Mutating a nanobody against a bacterial FMN reductase-like protein

The target is a bacterial protein containing an NADPH-dependent FMN reductase-like domain.

Target sequence: MTDQPRLLCFAGSARQDSLNKRLARVAASMAQRYDAEISFLDLADYPMPLYHGDLEAHEGLPKAAKTLKALFRDCDGFLIAAPEYNSSLTPLLKNTLDWISRREQPDEPALIAFRGKVAALCAASGGATGGRRGLVALRMMLGNIGVHVLPQQLSVPHAAQAFDAQGELVDEQITQTLDNLISEWVRVSGALRH

Starting nanobody: EVQLQASGGGFVQPGGSLRLSCAASGSTLSIISMGWFRQAPGKEREFVSAIRLVFDGESYYADSVKGRFTISRDNSKNTVYLQMNSLRAEDTATYYCAPTNPNIDEPSEKYWGQGTQVTVSS

Backbone model:
């Protein structure tokens, strides 16, 4: 129906007051200005149990995981605002990605939710590093499962003060860096589409 | 915050047609799929139809309405439609729209506002 890249934005958090959810929402709003089909996902809408192999063997993938997997399969790229927990991913993000990486049928191609997709990464944290260390782990993992992760990224330090009353980023330079990241994300996702 | 407005109900003879609309406003970027549900007095709410609003968009129907009802979307207007043909007395109910997640046939619990009444007189 369209030649626009199909792009997903989400945070690696389900918390109502998540700074990374706010960052992902700003990113989605900015991305709407580009020639792309943008959707925002709230992982709170997709609850699923902690992954383990016996559960998968007995019950298959949870319905929430099947729904997300279908969205990831059909997209060209995704932007993740990833909170840093102990210098790494949140357990929620890791668990979500692990579930949607699983095959639903024996003849399904491997990693259909990830292979060939283009990822843009960002993070917000109340601390001085802005969540940068967690992005190292996330980049390595996504690359290993076939995602083209953009070399550009954004870390927003001191993020409790980074947003105004309307939810927009206050700092002009941070806003410009995000816009540059999104511009490249849309361009590369469009170029690699198909 | 998302607000949904269901409309288009009315009185119709058996065999007739109606078209329901569900207009979305507010922070609509987060709505991935939308469903229609109905509830007759004294009965439990039941799934009618749903549509995925993003990408290629798949439609889903309860068995009781397959072939008679058609769900469609107009993303430029943030609106979902339910074309109801060959209406029967058992289709009489209040019809509600709601986002669906994670299960296409289950409503988000947040959006059970006023619906639109459909009455098929026998």

The site spans target strands (R6 to L8, E37 to F40), helices (including A28, Q32 and K63 to D74) and the loop around Y46. Nanobody residues are numbered sequentially along the chain, not by an antibody scheme. Every structure and binding outcome here is a computer prediction, not a measurement. Each step mutates the incumbent, the best design so far, and is compared with it.

Step 1. L53->V shortens a CDR2 residue that has no steady contact with the target. The mutation is predicted to be helpful, and this design becomes the incumbent. V53 makes no lasting contact either, but nanobody D105 in CDR3 gains a salt bridge with target K63. The benefit is presumably indirect, perhaps a change in how the loops settle.

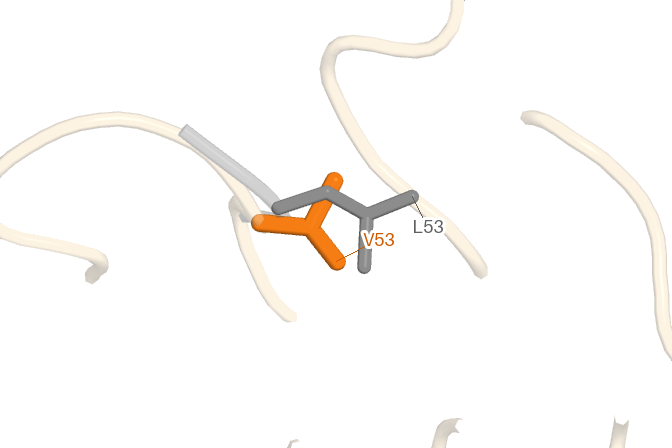
L53->V, with no target residue near enough to draw; close-ups show the old side chain in gray, the new one in orange and target residues in blue. Throughout, dashed lines are the polar contacts of just the one model drawn; the discussion ignores those that don't recur across predictions.

Step 2. I104->D puts a negative charge in CDR3, where the isoleucine has no consistent target partner. The modelled interaction is about as strong as before, so the incumbent stays. D104 only grazes target K63. Nanobody N103 gains a hydrogen bond to target T67, while nanobody P102 loses its backbone bond to T67 and D105 loses its salt bridge. The gains and losses may simply cancel.

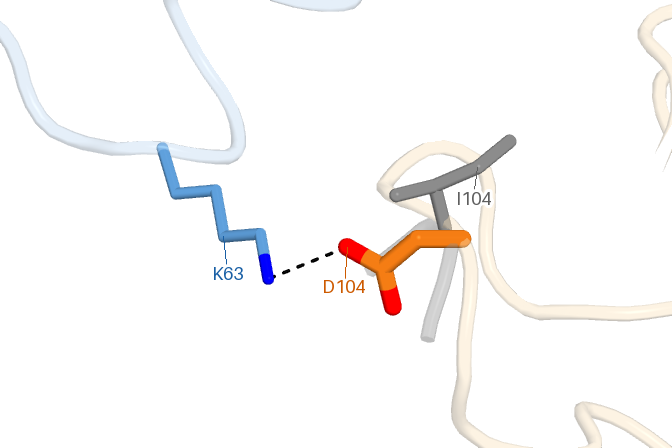
I104->D beside target K63.

Step 3. I32->V trims a CDR1 side chain that rests against target L41 and L71. This is predicted to be harmless but no improvement, and it is not kept. V32 still reaches L71 but not L41, and nanobody R52 stops packing against L71. The outer edge of this hydrophobic contact seems to contribute little.

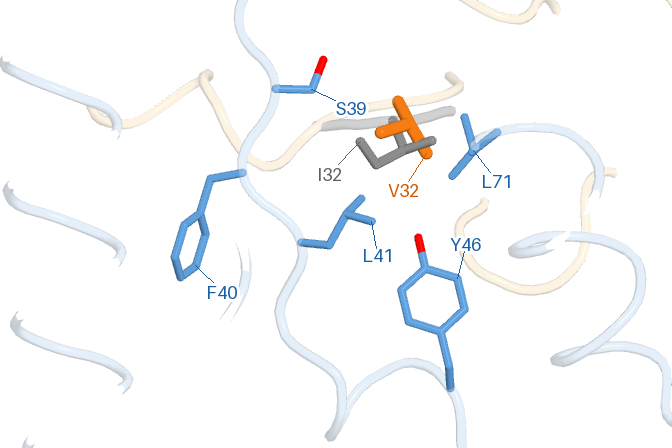
I32->V with target S39, F40, L41, Y46 and L71.

Step 4. D56->Y replaces a CDR2 aspartate that forms a salt bridge with target R6 while lying near the like-charged target D74. The modelled interaction gets weaker, and the mutation is dropped. Y56 just brushes target M1 and D74. The pairing with R6 is probably worth more than any relief from repulsion by D74.

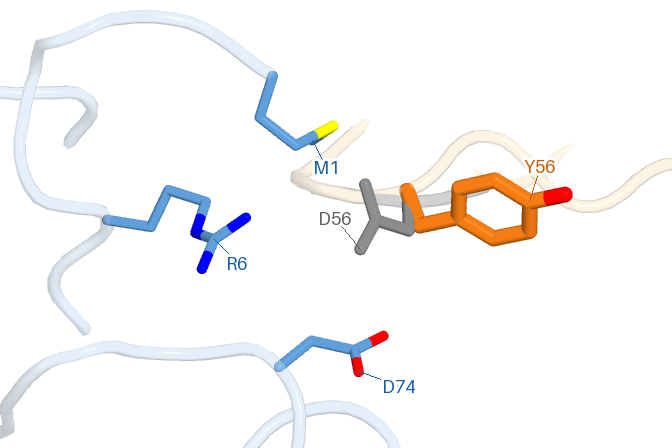
D56->Y with target M1, R6 and D74.

Step 5. F55->R changes a CDR2 phenylalanine that nestles among target R6, L8, E37, L71, D74 and C75, with its backbone hydrogen-bonded to E37. The mutation is predicted to be very harmful and is discarded. The variant has no reliable placement on the target, so its contacts cannot be read. Despite the nearby acids, a charged group likely suits the hydrophobic surface of L8, L71 and C75 poorly.

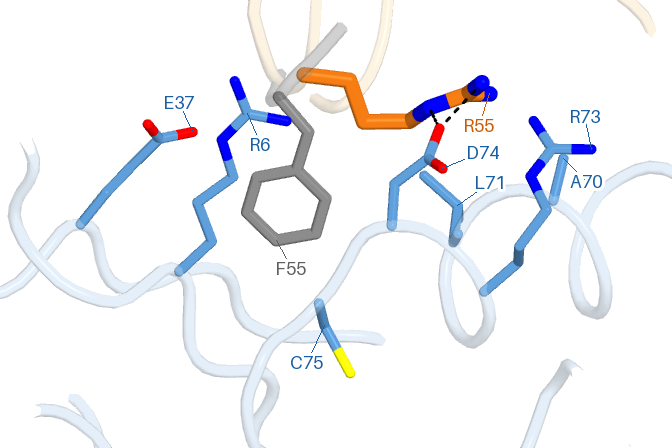
F55->R with target R6, E37, A70, L71, R73, D74 and C75.

Step 6. L29->T alters a CDR1 leucine that lies against target A28, Q32, I38 and F40 and shares a backbone-to-backbone hydrogen bond with F40. The modelled interaction weakens, so the leucine stays. T29 only skims target Q32, I38, S39 and F40, and the backbone bond is gone. A short, polar side chain apparently cannot fill this spot between helix and strand.

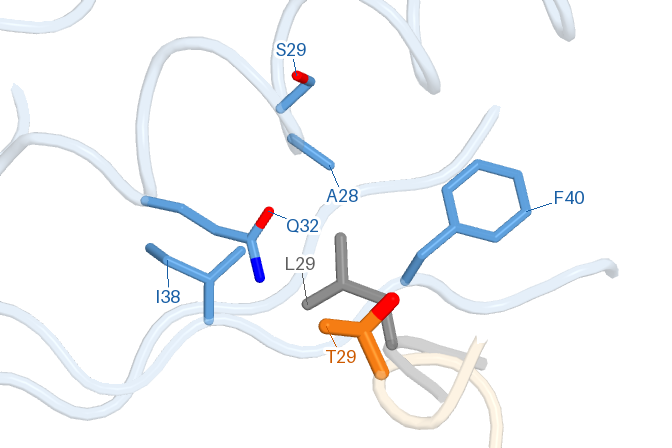
L29->T with target A28, S29, Q32, I38 and F40.

Step 7. F55->L exchanges the ring that contacts target L8, L71 and their neighbors for a smaller, branched hydrophobic group. The modelled interaction gets much weaker, and the incumbent stands. No dependable binding geometry emerges. Hydrophobicity alone seems insufficient, which suggests that the ring's size and flat shape matter.

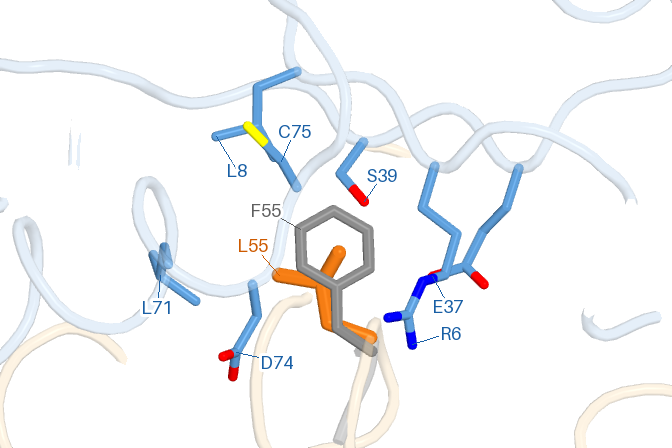
F55->L with target R6, L8, E37, S39, L71, D74 and C75.

Step 8. F55->K puts a flexible, positively charged chain in place of the same ring, which sits by target E37 and D74. It is predicted to be severely harmful and is not carried forward. The nanobody's position again becomes uncertain. As with arginine, the chance of a salt bridge does not appear to repay the loss of the ring's packing.

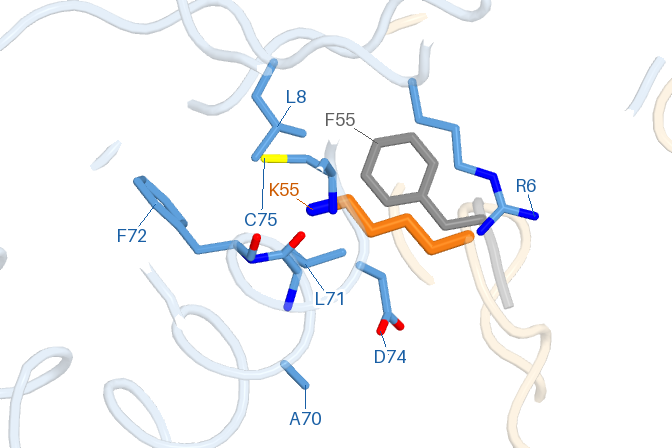
F55->K, laid onto the earlier design's pose, with target R6, L8, A70, L71, F72, D74 and C75.

Step 9. S30->L enlarges a CDR1 serine that makes only glancing contact with target F40. The mutation is predicted to be harmful, and serine is retained. L30 does pack against F40, so the contacts do not explain the result. An added hydrophobic contact is no guarantee of a better design.

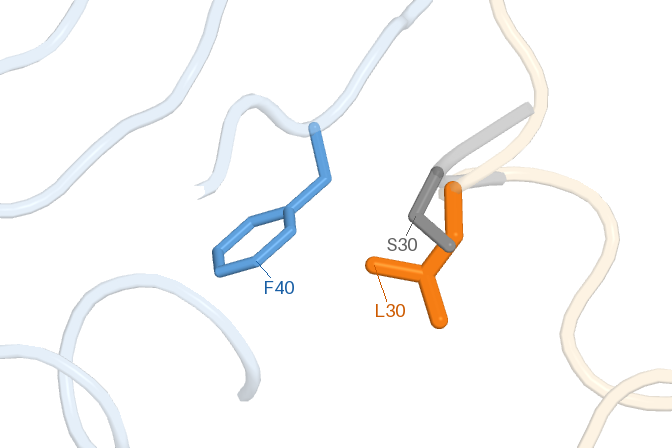
S30->L beside target F40.

Step 10. F55->Y adds a hydroxyl to the ring lodged among target L8, L71 and C75. The modelled interaction becomes far weaker, so phenylalanine stays. Even this small addition leaves no trustworthy arrangement of the complex. The pocket may have neither room nor a hydrogen-bond partner for the hydroxyl. Together, these substitutions point to a close fit around a nonpolar ring.

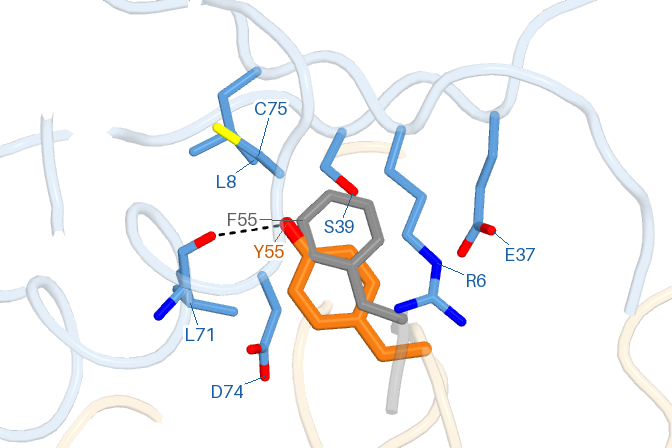
F55->Y with target R6, L8, E37, S39, L71, D74 and C75.

Step 11. R52->S shortens a CDR2 arginine that leans on target L71 and forms a salt bridge with target D74, near the like-charged R73. This is predicted to be highly harmful and is rejected. The variant cannot be positioned with confidence. Serine offers neither the long nonpolar stem nor the positive tip, and either loss or both could be responsible.

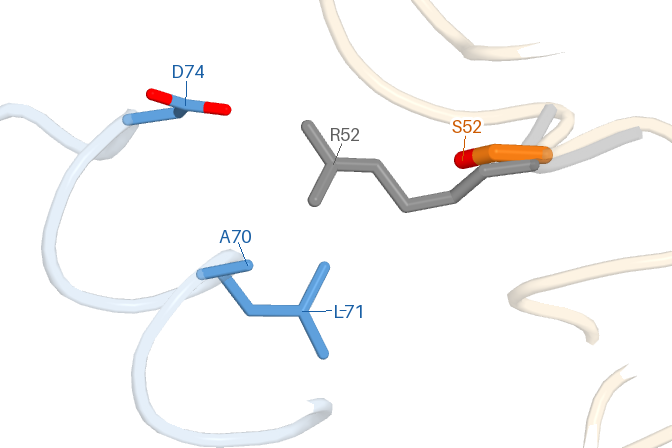
R52->S with target A70, L71 and D74.

Step 12. P102->G removes a CDR3 proline that sits against target D45 and Y46 and hydrogen-bonds through its backbone to target T67. The modelled interaction gets much stronger, making this the new incumbent. G102 keeps the T67 bond and adds a backbone-to-backbone bond with D45. Nanobody N101 now packs against D45, and nanobody R52 bonds to the backbone of target A70. Glycine has the amide hydrogen that proline lacks, as well as greater flexibility, which probably lets the loop fit the target more closely.

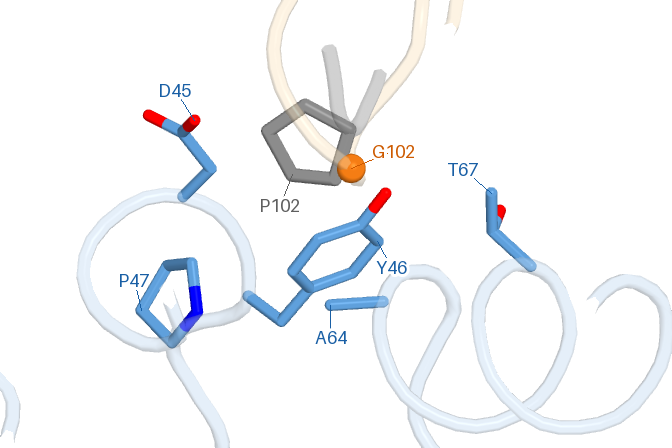
P102->G with target D45, Y46, P47, A64 and T67.

Step 13. E58->I replaces a CDR2 glutamate that lightly touches target R73. The mutation is predicted to be helpful and joins the incumbent. I58 has only slight contact with target A70 and R73. Nanobody R52 now also packs against target D74, while nanobody I32 loses contact with target L41. Removing an acid beside R52 may leave that arginine better placed, though the contacts give no clear explanation.

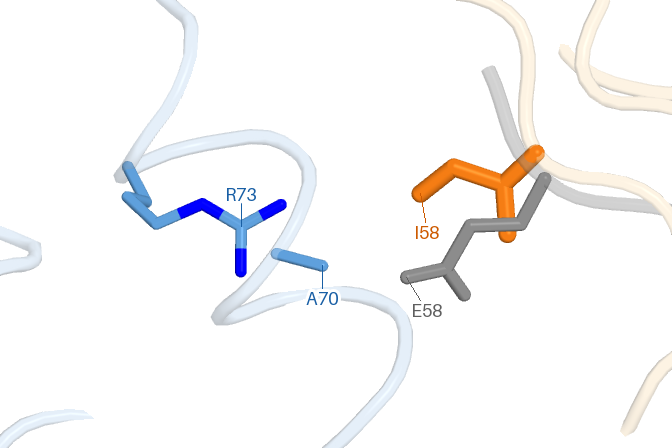
E58->I with target A70 and R73.

Step 14. N103->D turns an amide into an acid in CDR3, where the asparagine hydrogen-bonds through its backbone to target K63 and through its side chain to the backbone of target A64. The modelled interaction is weaker, and asparagine stays. D103 loses both bonds and only grazes those residues. Aspartate cannot donate a side-chain hydrogen bond, a likely cause of the loss, and it forms no compensating salt bridge with K63.

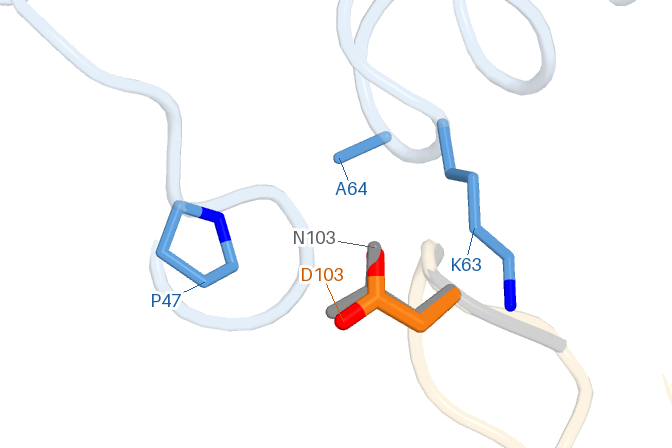
N103->D with target P47, K63 and A64.

Step 15. N101->F places an aromatic ring at a CDR3 position that rests against target D45. The predicted effect is neutral, so the incumbent is unchanged. F101 also packs against D45. Nanobody I32 regains target L41, but nanobody S30 loses its packing against target F40, and N103 loses its backbone bond to target K63. The position seems to accept bulk without profiting from it.

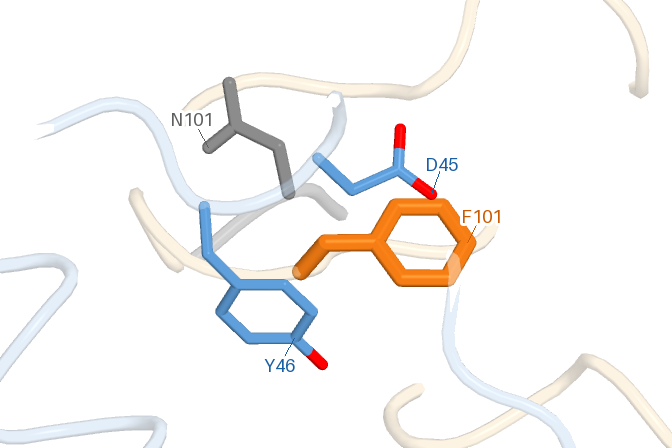
N101->F with target D45 and Y46.

Step 16. D56->R reverses the charge of the CDR2 residue that pairs with target R6 and lies near target D74. The mutation is predicted to be very harmful and is set aside. R56 packs against D74 and forms a salt bridge with it, but now faces the positive R6. Nanobody N101 gains hydrogen bonds to target D45 and Y46, while G102 loses its bonds to target D45 and T67. Trading R6 for D74 as a partner appears costly and may shift the nanobody enough to disturb CDR3.

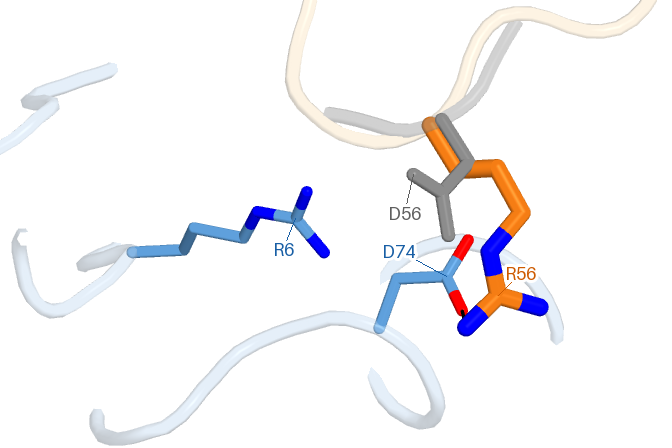
D56->R with target R6 and D74.

Step 17. D56->F substitutes an uncharged ring for the aspartate that is salt-bridged to target R6. The modelled interaction gets much weaker, and the incumbent holds. F56 packs against target R6 and D74, but nanobody S30, R52 and G102 lose links to target F40, A70 and D45, respectively. Tyrosine, arginine and phenylalanine all add bulk and give up the R6 salt bridge, suggesting that a small acid suits this position.

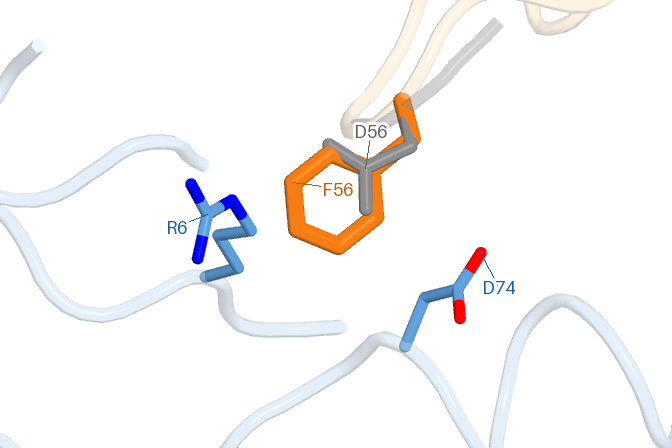
D56->F with target R6 and D74.

The best design overall carries L53->V + E58->I + P102->G. It is confidently placed on the target, and its predicted interaction is much stronger than that of the starting nanobody.

Final nanobody: EVQLQASGGGFVQPGGSLRLSCAASGSTLSIISMGWFRQAPGKEREFVSAIRVVFDGISYYADSVKGRFTISRDNSKNTVYLQMNSLRAEDTATYYCAPTNGNIDEPSEKYWGQGTQVTVSS

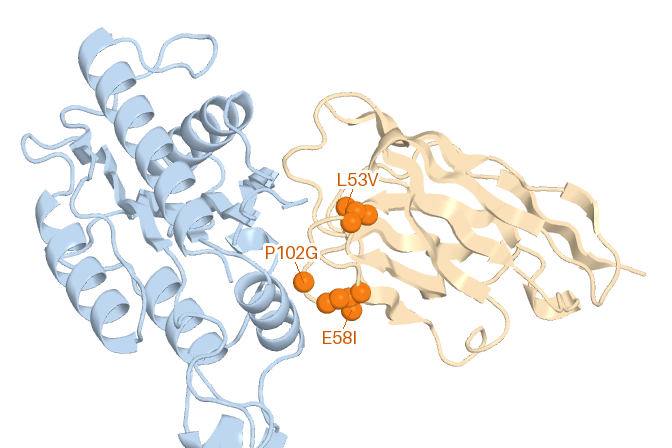
The final complex, with the target in pale blue, the nanobody in pale orange and the side chains that differ from the start as orange spheres.

The predictions favor a binder anchored by CDR2. It needs phenylalanine at 55 for the pocket around target L8, L71 and C75, arginine at 52 for target L71 and D74, and aspartate at 56 for target R6. In CDR1, leucine at 29 suits the hydrophobic surface around target I38 and F40, while position 32 accepts isoleucine or valine. In CDR3, glycine at 102 and asparagine at 103 supply hydrogen bonds to target D45, T67, K63 and A64, with nanobody D105 pairing with K63. Valine at 53 and isoleucine at 58 are also favored, probably for indirect reasons, and positions 101 and 104 tolerate the changes tried.

The predictions argue against replacing nanobody F55, even with tyrosine or leucine, and against shrinking R52 or L29. They also disfavor bulky or positive side chains at 56, leucine at 30, aspartate at 103 and a return to proline at 102.